# Minibinder variants against the putative O-methyltransferase YrrM

The target was the putative O-methyltransferase YrrM from the Terrabacteria group.

Target sequence: MSHLDSLLAELEVTADAYWNISRENAVLLSSLLKAMGARRVLEVGTSNGYSTLWFAEAVAANGGEVVTLEFDPGRAALARENFERAGLAATITLIEGDACQTLKTLTGSAPFDFVFLDAEKPEYAEYLRLAVPLTRTNGLIIGDDTISLAAQMPEYLALAFAHPELESVAVPIDDGIVLSRKKG

Starting binder sequence: GNAEEIFRLLRRLPPTYEIAIRAGAQYVAAGNFERAFFLLERSFVRTKRAERRQARANARGETEESRERLEYFRRVRLILARILELLRALIAAQ

Computed backbone of the complex, before any changes:
Amino acid sequence: MSHLDSLLAELEVTADAYWNISRENAVLLSSLLKAMGARRVLEVGTSNGYSTLWFAEAVAANGGEVVTLEFDPGRAALARENFERAGLAATITLIEGDACQTLKTLTGSAPFDFVFLDAEKPEYAEYLRLAVPLTRTNGLIIGDDTISLAAQMPEYLALAFAHPELESVAVPIDDGIVLSRKKG
Amino acid sequence: GNAEEIFRLLRRLPPTYEIAIRAGAQYVAAGNFERAFFLLERSFVRTKRAERRQARANARGETEESRERLEYFRRVRLILARILELLRALIAAQ
Repeated sequence: MSHLDSLLAELEVTADAYWNISRENAVLLSSLLKAMGARRVLEVGTSNGYSTLWFAEAVAANGGEVVTLEFDPGRAALARENFERAGLAATITLIEGDACQTLKTLTGSAPFDFVFLDAEKPEYAEYLRLAVPLTRTNGLIIGDDTISLAAQMPEYLALAFAHPELESVAVPIDDGIVLSRKKG
Repeated sequence: GNAEEIFRLLRRLPPTYEIAIRAGAQYVAAGNFERAFFLLERSFVRTKRAERRQARANARGETEESRERLEYFRRVRLILARILELLRALIAAQ
């Protein structure tokens, strides 16, 4: 029984209030990260850090890191507290501010293996445009809420399936995800 | 009017929703009804998911605590649904 397992269960009690993914979805994404041997994760939308903790745990043994972006100072402060409680703060870099602006500052950094889009749904198309050049060949870009909130992101859905550099599939887990692989 | 009623409804949400309440109220006060709608619709979807899962669990065996949890999610969903209805009207009037 790990300390992290207890914290994750605690956070799940308020998952509705903090817009968290389900545990089932978190296990799927964590499993993908582990199977890929992923080392660099980019997350757009931190909230209270629930998914961030799953990603950080998945990459920590490989010396990996998670870069997570959060606009709201209150959510950022809560997430930082949770990262410290989990003993995973050294694995996680949280950047506060507008996600689109922050994504532009990451240009030229080492590419990410895995990108998770889970913030403002109407901005998803712009997040995707900015994320594609940040993603390594055969890396993954995952968009959350793609069934339940599809009406908020029509441009993203069109782009994900038409983008010449991406191979995309809709996965009907929970509120829906779209999994996009950057082609080689 | 509709904006005033939205503020009253936001105050009825549980304290655990404090961050969503604060952000939603800020958007409404600024007249950014579309952003308020998108933020709170996400809360609505998550609450419906939680309610659905709790209802399934309760169908297999209820406790007093699990019944109270289902009632909690139903109450939150109804408040959010009303807020979203009012926001939709405000967006349409813009």

All structures and binding effects described here were computed, and only experiments could confirm them.

Mutant 1. R49A removed an arginine from binder helix 3. In the starting design, the first reference, it hydrogen-bonded to the backbone of target N20, lay against S22 and formed a salt bridge with D175. The edit was predicted to be very damaging. No reliable binding pose emerged, probably because alanine offered neither the reach nor the charge for those contacts.

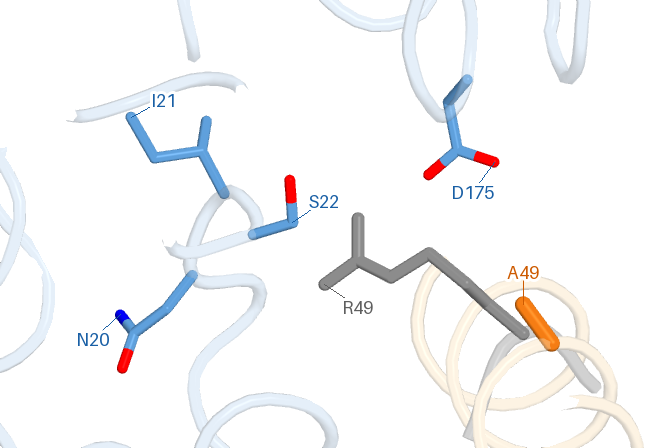
R49A near target N20, S22 and D175, with the old side chain in gray, the new one in orange and target residues in blue. Each close-up shows one of several predicted models, with close polar atoms joined by dashes; the discussion ignores those that don't recur across predictions.

Mutant 2. Y17F took the hydroxyl off a binder loop tyrosine that rested on target D16 and A17 and hydrogen-bonded to D16. This was predicted to be highly harmful, and the binder could not be placed with confidence. Since the ring remained, the hydroxyl's hydrogen bond was the likely loss.

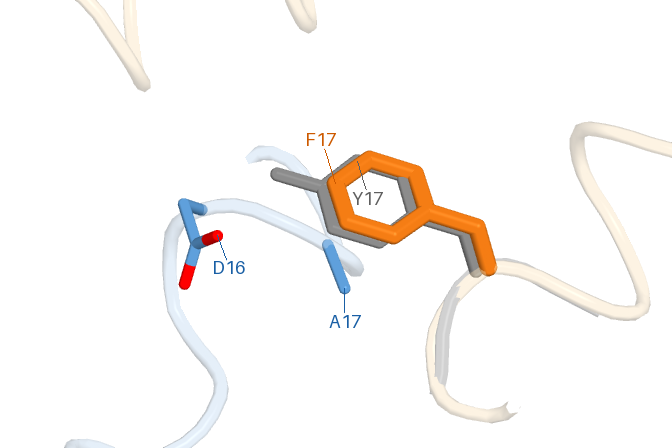
Y17F, laid onto the reference pose, beside target D16 and A17.

Mutant 3. R46L replaced a binder helix 3 arginine that formed salt bridges with target D144, D145 and D175. It also touched D16, W19 and N20 and hydrogen-bonded to the backbone of W19 and N20. Leucine was predicted to be severely damaging. The pose became uncertain, plausibly because a nonpolar side chain left the cluster of aspartates without its countercharge.

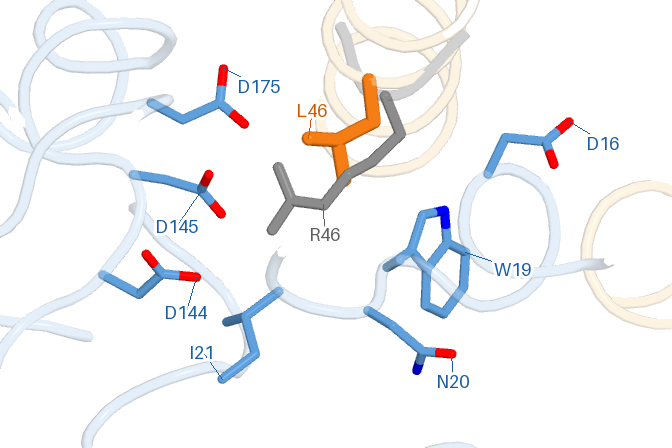
R46L, laid onto the reference pose, among target W19, N20, D144, D145 and D175.

Mutant 4. V45S changed a valine on binder helix 3 that sat against target S148 and L149. The substitution was predicted to be very harmful, and it yielded no dependable model of the complex. Serine, being smaller and polar, presumably could not supply the hydrophobic contact with L149.

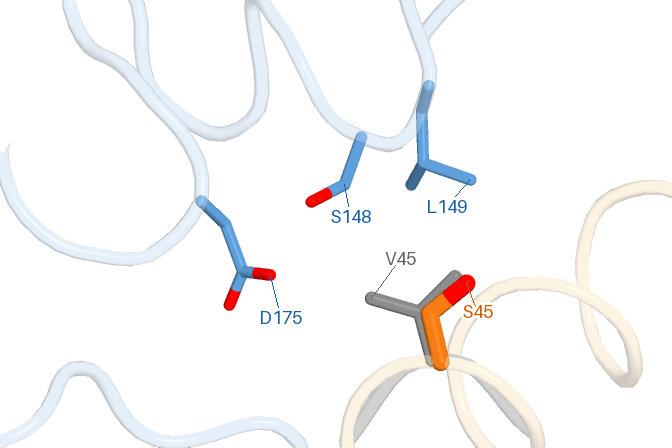
V45S, superposed on the reference pose, with target S148, L149 and D175.

Mutant 5. R46K put lysine in place of the binder arginine that engaged target D144, D145, D175 and the backbone of W19 and N20. It was predicted to be strongly advantageous, and this mutant became the reference. K46 still touched D16 and W19 and paired with D145 and D175. It gave up D144, N20 and the backbone hydrogen bonds, and binder T16 lost contact with target T14. Set beside leucine, lysine suggested that the site needed a positive charge, but the contacts did not explain its advantage over arginine.

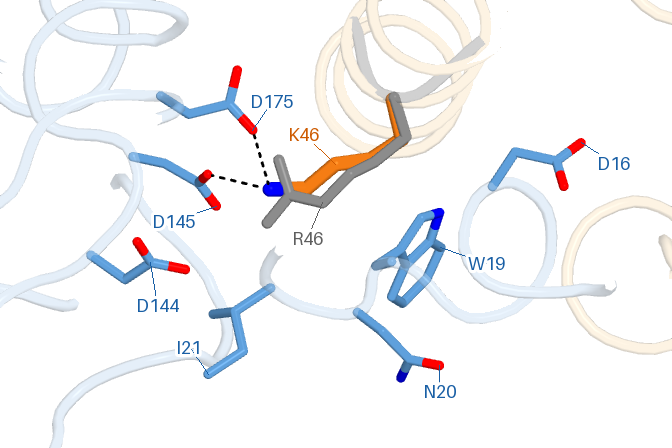
R46K among target D16, W19, N20, D144, D145 and D175.

Mutant 6. I19A shortened an isoleucine on binder helix 2 that leaned on target R75. The truncation was predicted to be highly damaging. Alanine only grazed target W19 and R75, suggesting that this position needed enough bulk to reach across the interface.

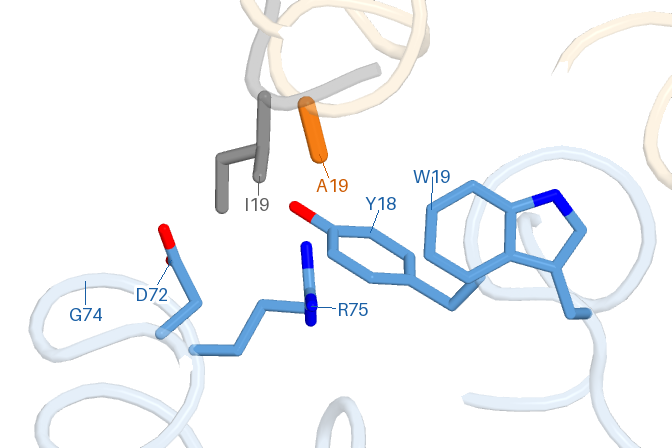
I19A facing target W19, D72 and R75.

Mutant 7. R53K exchanged a binder helix 3 arginine that formed a salt bridge with target E24 in the reference. The exchange was predicted to be very harmful and left the binder's placement in doubt. Charge alone was apparently insufficient, and arginine's longer reach or broader hydrogen-bonding group may have mattered.

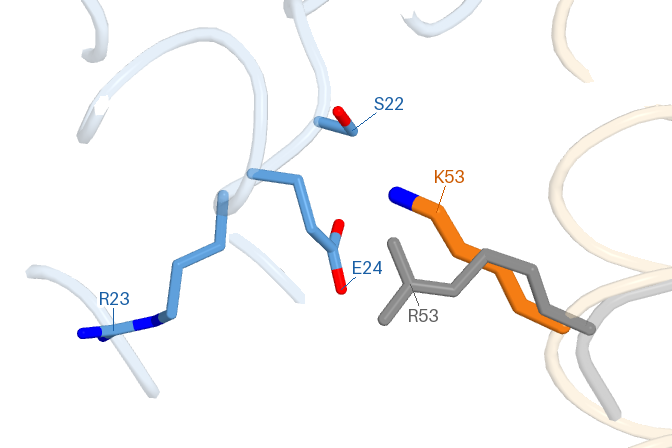
R53K, laid onto the reference pose, near target S22, R23 and E24.

Mutant 8. R42I replaced a binder helix 3 arginine that lay against target W19, L149 and the similarly charged K121. It also engaged D118 through a salt bridge and a hydrogen bond to the backbone. Isoleucine was predicted to be severely damaging. It kept the packing against W19, K121 and L149 but lost D118, which implied that packing could not substitute for the polar contacts.

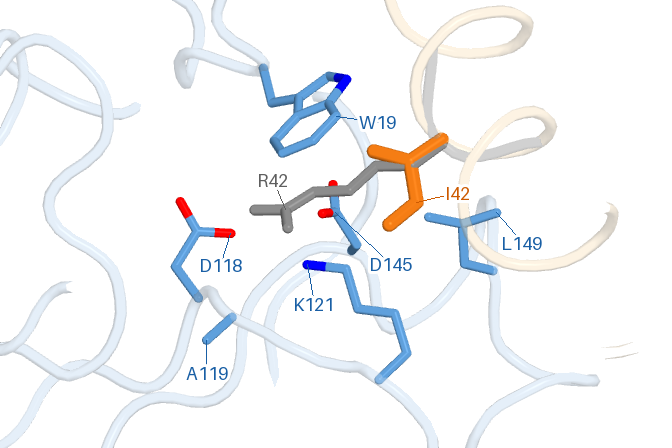
R42I surrounded by target W19, D118, K121 and L149.

Mutant 9. R49V altered the binder arginine that now paired with target D174 and D175, touched S22 and hydrogen-bonded to the N20 backbone. The predicted effect was very harmful, with no trustworthy pose. Like alanine, valine was probably too short and nonpolar to serve this acidic loop.

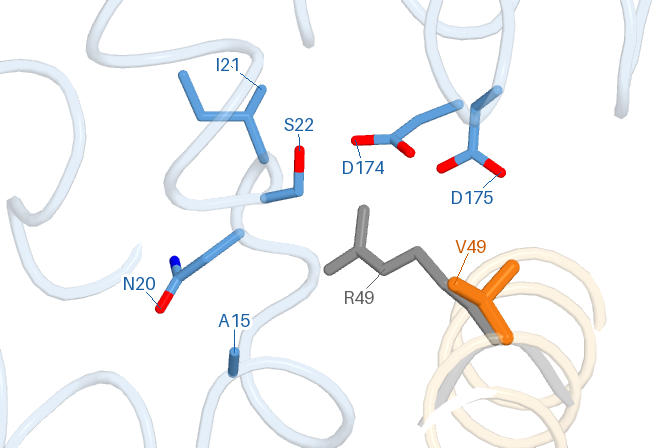
R49V near target N20, S22, D174 and D175.

Mutant 10. I19Y introduced an aromatic ring on binder helix 2, where isoleucine touched target R75. The edit was predicted to be helpful and joined R46K in the new reference. The tyrosine contacted target W19 and D72 as well as R75, and binder R42 gained a salt bridge with target D145. Covering more of the target's surface was the likely benefit, consistent with the opposite result for alanine.

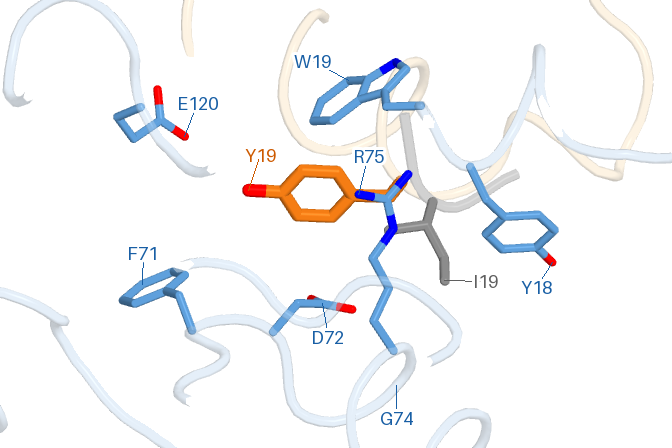
I19Y facing target W19, F71, D72 and R75.

Mutant 11. R49L placed leucine where the binder arginine reached target S22, D174, D175 and the N20 backbone. It was predicted to be damaging. Leucine merely rested against D174, without the salt bridges or hydrogen bond. Its length may explain why the penalty was milder than for alanine or valine, although each was compared with a different reference.

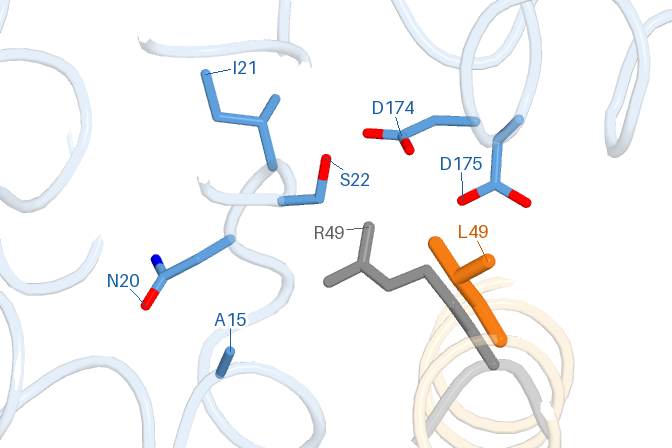
R49L beside target N20, S22, D174 and D175.

Mutant 12. R42Y replaced the binder arginine lying among target W19, K121 and L149, which now paired with D118 and D145 and hydrogen-bonded to the backbone of D118 and A119. Tyrosine was predicted to be highly harmful. It preserved the packing and hydrogen-bonded to D118 and K121, but the salt bridges and backbone bonds disappeared, as did the hydrogen bond from binder R69 to target V13. A neutral hydroxyl seemed a poor substitute for arginine's charged network.

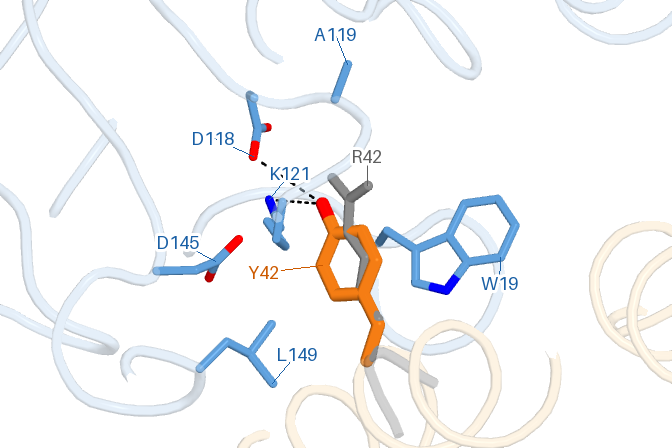
R42Y among target W19, D118, A119, K121, D145 and L149.

Mutant 13. Y17Q swapped the binder loop tyrosine that touched target D16 and A17 for a flexible polar residue. The swap was predicted to be very damaging. Glutamine made no lasting contact, and other binder residues lost target partners: Y19 lost D72, R35 lost E123 and R42 lost D145. Together with Y17F, this suggested that both ring and hydroxyl helped to seat the binder.

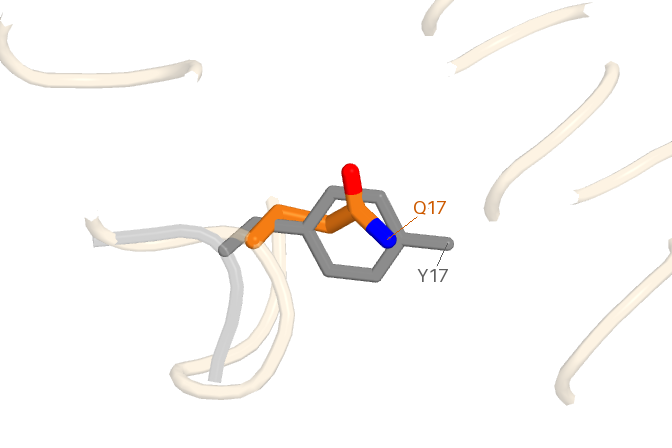
Y17Q, with the reference binder laid onto the new pose and no target residue near enough to draw.

Mutant 14. R42E reversed the charge of the binder arginine that paired with target D118 and D145 next to K121. The reversal was predicted to be harmful. Glutamate still touched W19 and L149 and formed a salt bridge with K121, but sat near D118 and D145, which probably repelled it. The K121 pairing may have made it less costly than isoleucine or tyrosine.

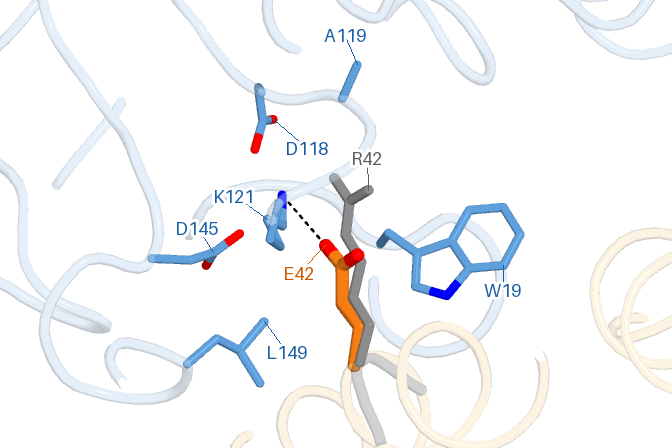
R42E with target W19, D118, K121, D145 and L149.

Mutant 15. R69A removed an arginine on binder helix 4 that hydrogen-bonded to the backbone of target V13. It was predicted to be tolerated, with essentially no change, and was not carried forward. Alanine had no persistent contact with the target, so that hydrogen bond probably contributed little.

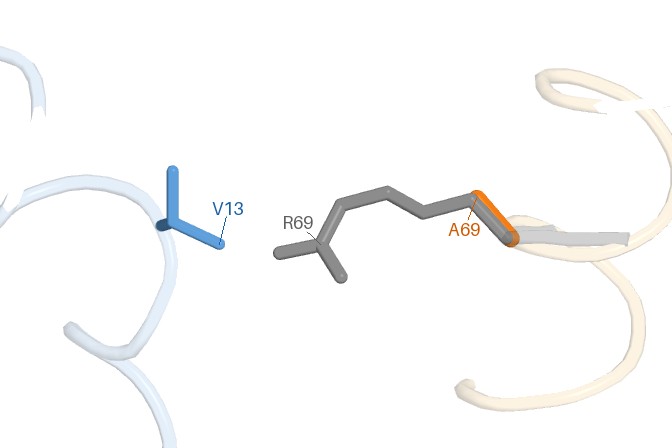
R69A next to target V13.

The best design overall was mutant 10, R46K+I19Y. Its edits were together predicted to be strongly advantageous relative to the start, and its interface was modelled with confidence.

Final binder sequence: GNAEEIFRLLRRLPPTYEYAIRAGAQYVAAGNFERAFFLLERSFVKTKRAERRQARANARGETEESRERLEYFRRVRLILARILELLRALIAAQ

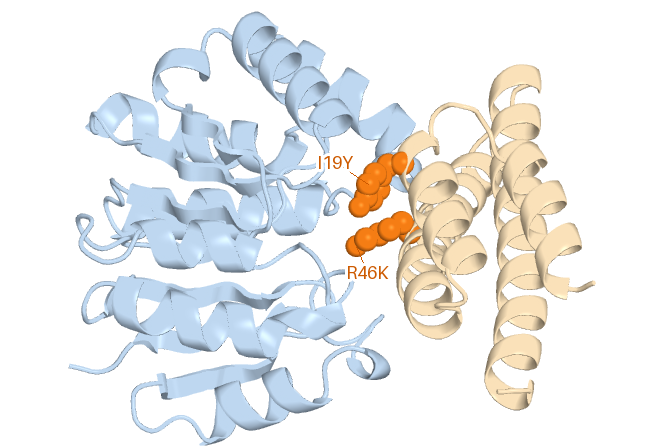
The final complex, with the target in pale blue, the binder in pale orange and the R46K+I19Y side chains as orange spheres.

The predictions favored a binder whose helix 3 presented positive charges to the target's acidic loops: R42 to D118 and D145, K46 to D145 and D175, and R49 to D174 and D175. Binder R53 also mattered, although its target partner shifted from E24 to D174 by the final model. Lysine and arginine were not interchangeable, with lysine preferred at binder position 46 and arginine at 53.

Around these charges, the predictions favored tyrosine at binder position 17 against target D16 and A17, tyrosine at 19 across target W19, D72 and R75, and a hydrophobic valine at 45 against target S148 and L149. Binder R69 appeared dispensable, while other contacting binder residues, including F38, L39 and S43, went untested. The changes predicted to be worth avoiding were removing the positive charge at 42, 46 or 49, shrinking the side chain at 19 or 45, and giving up either the ring or the hydroxyl at 17.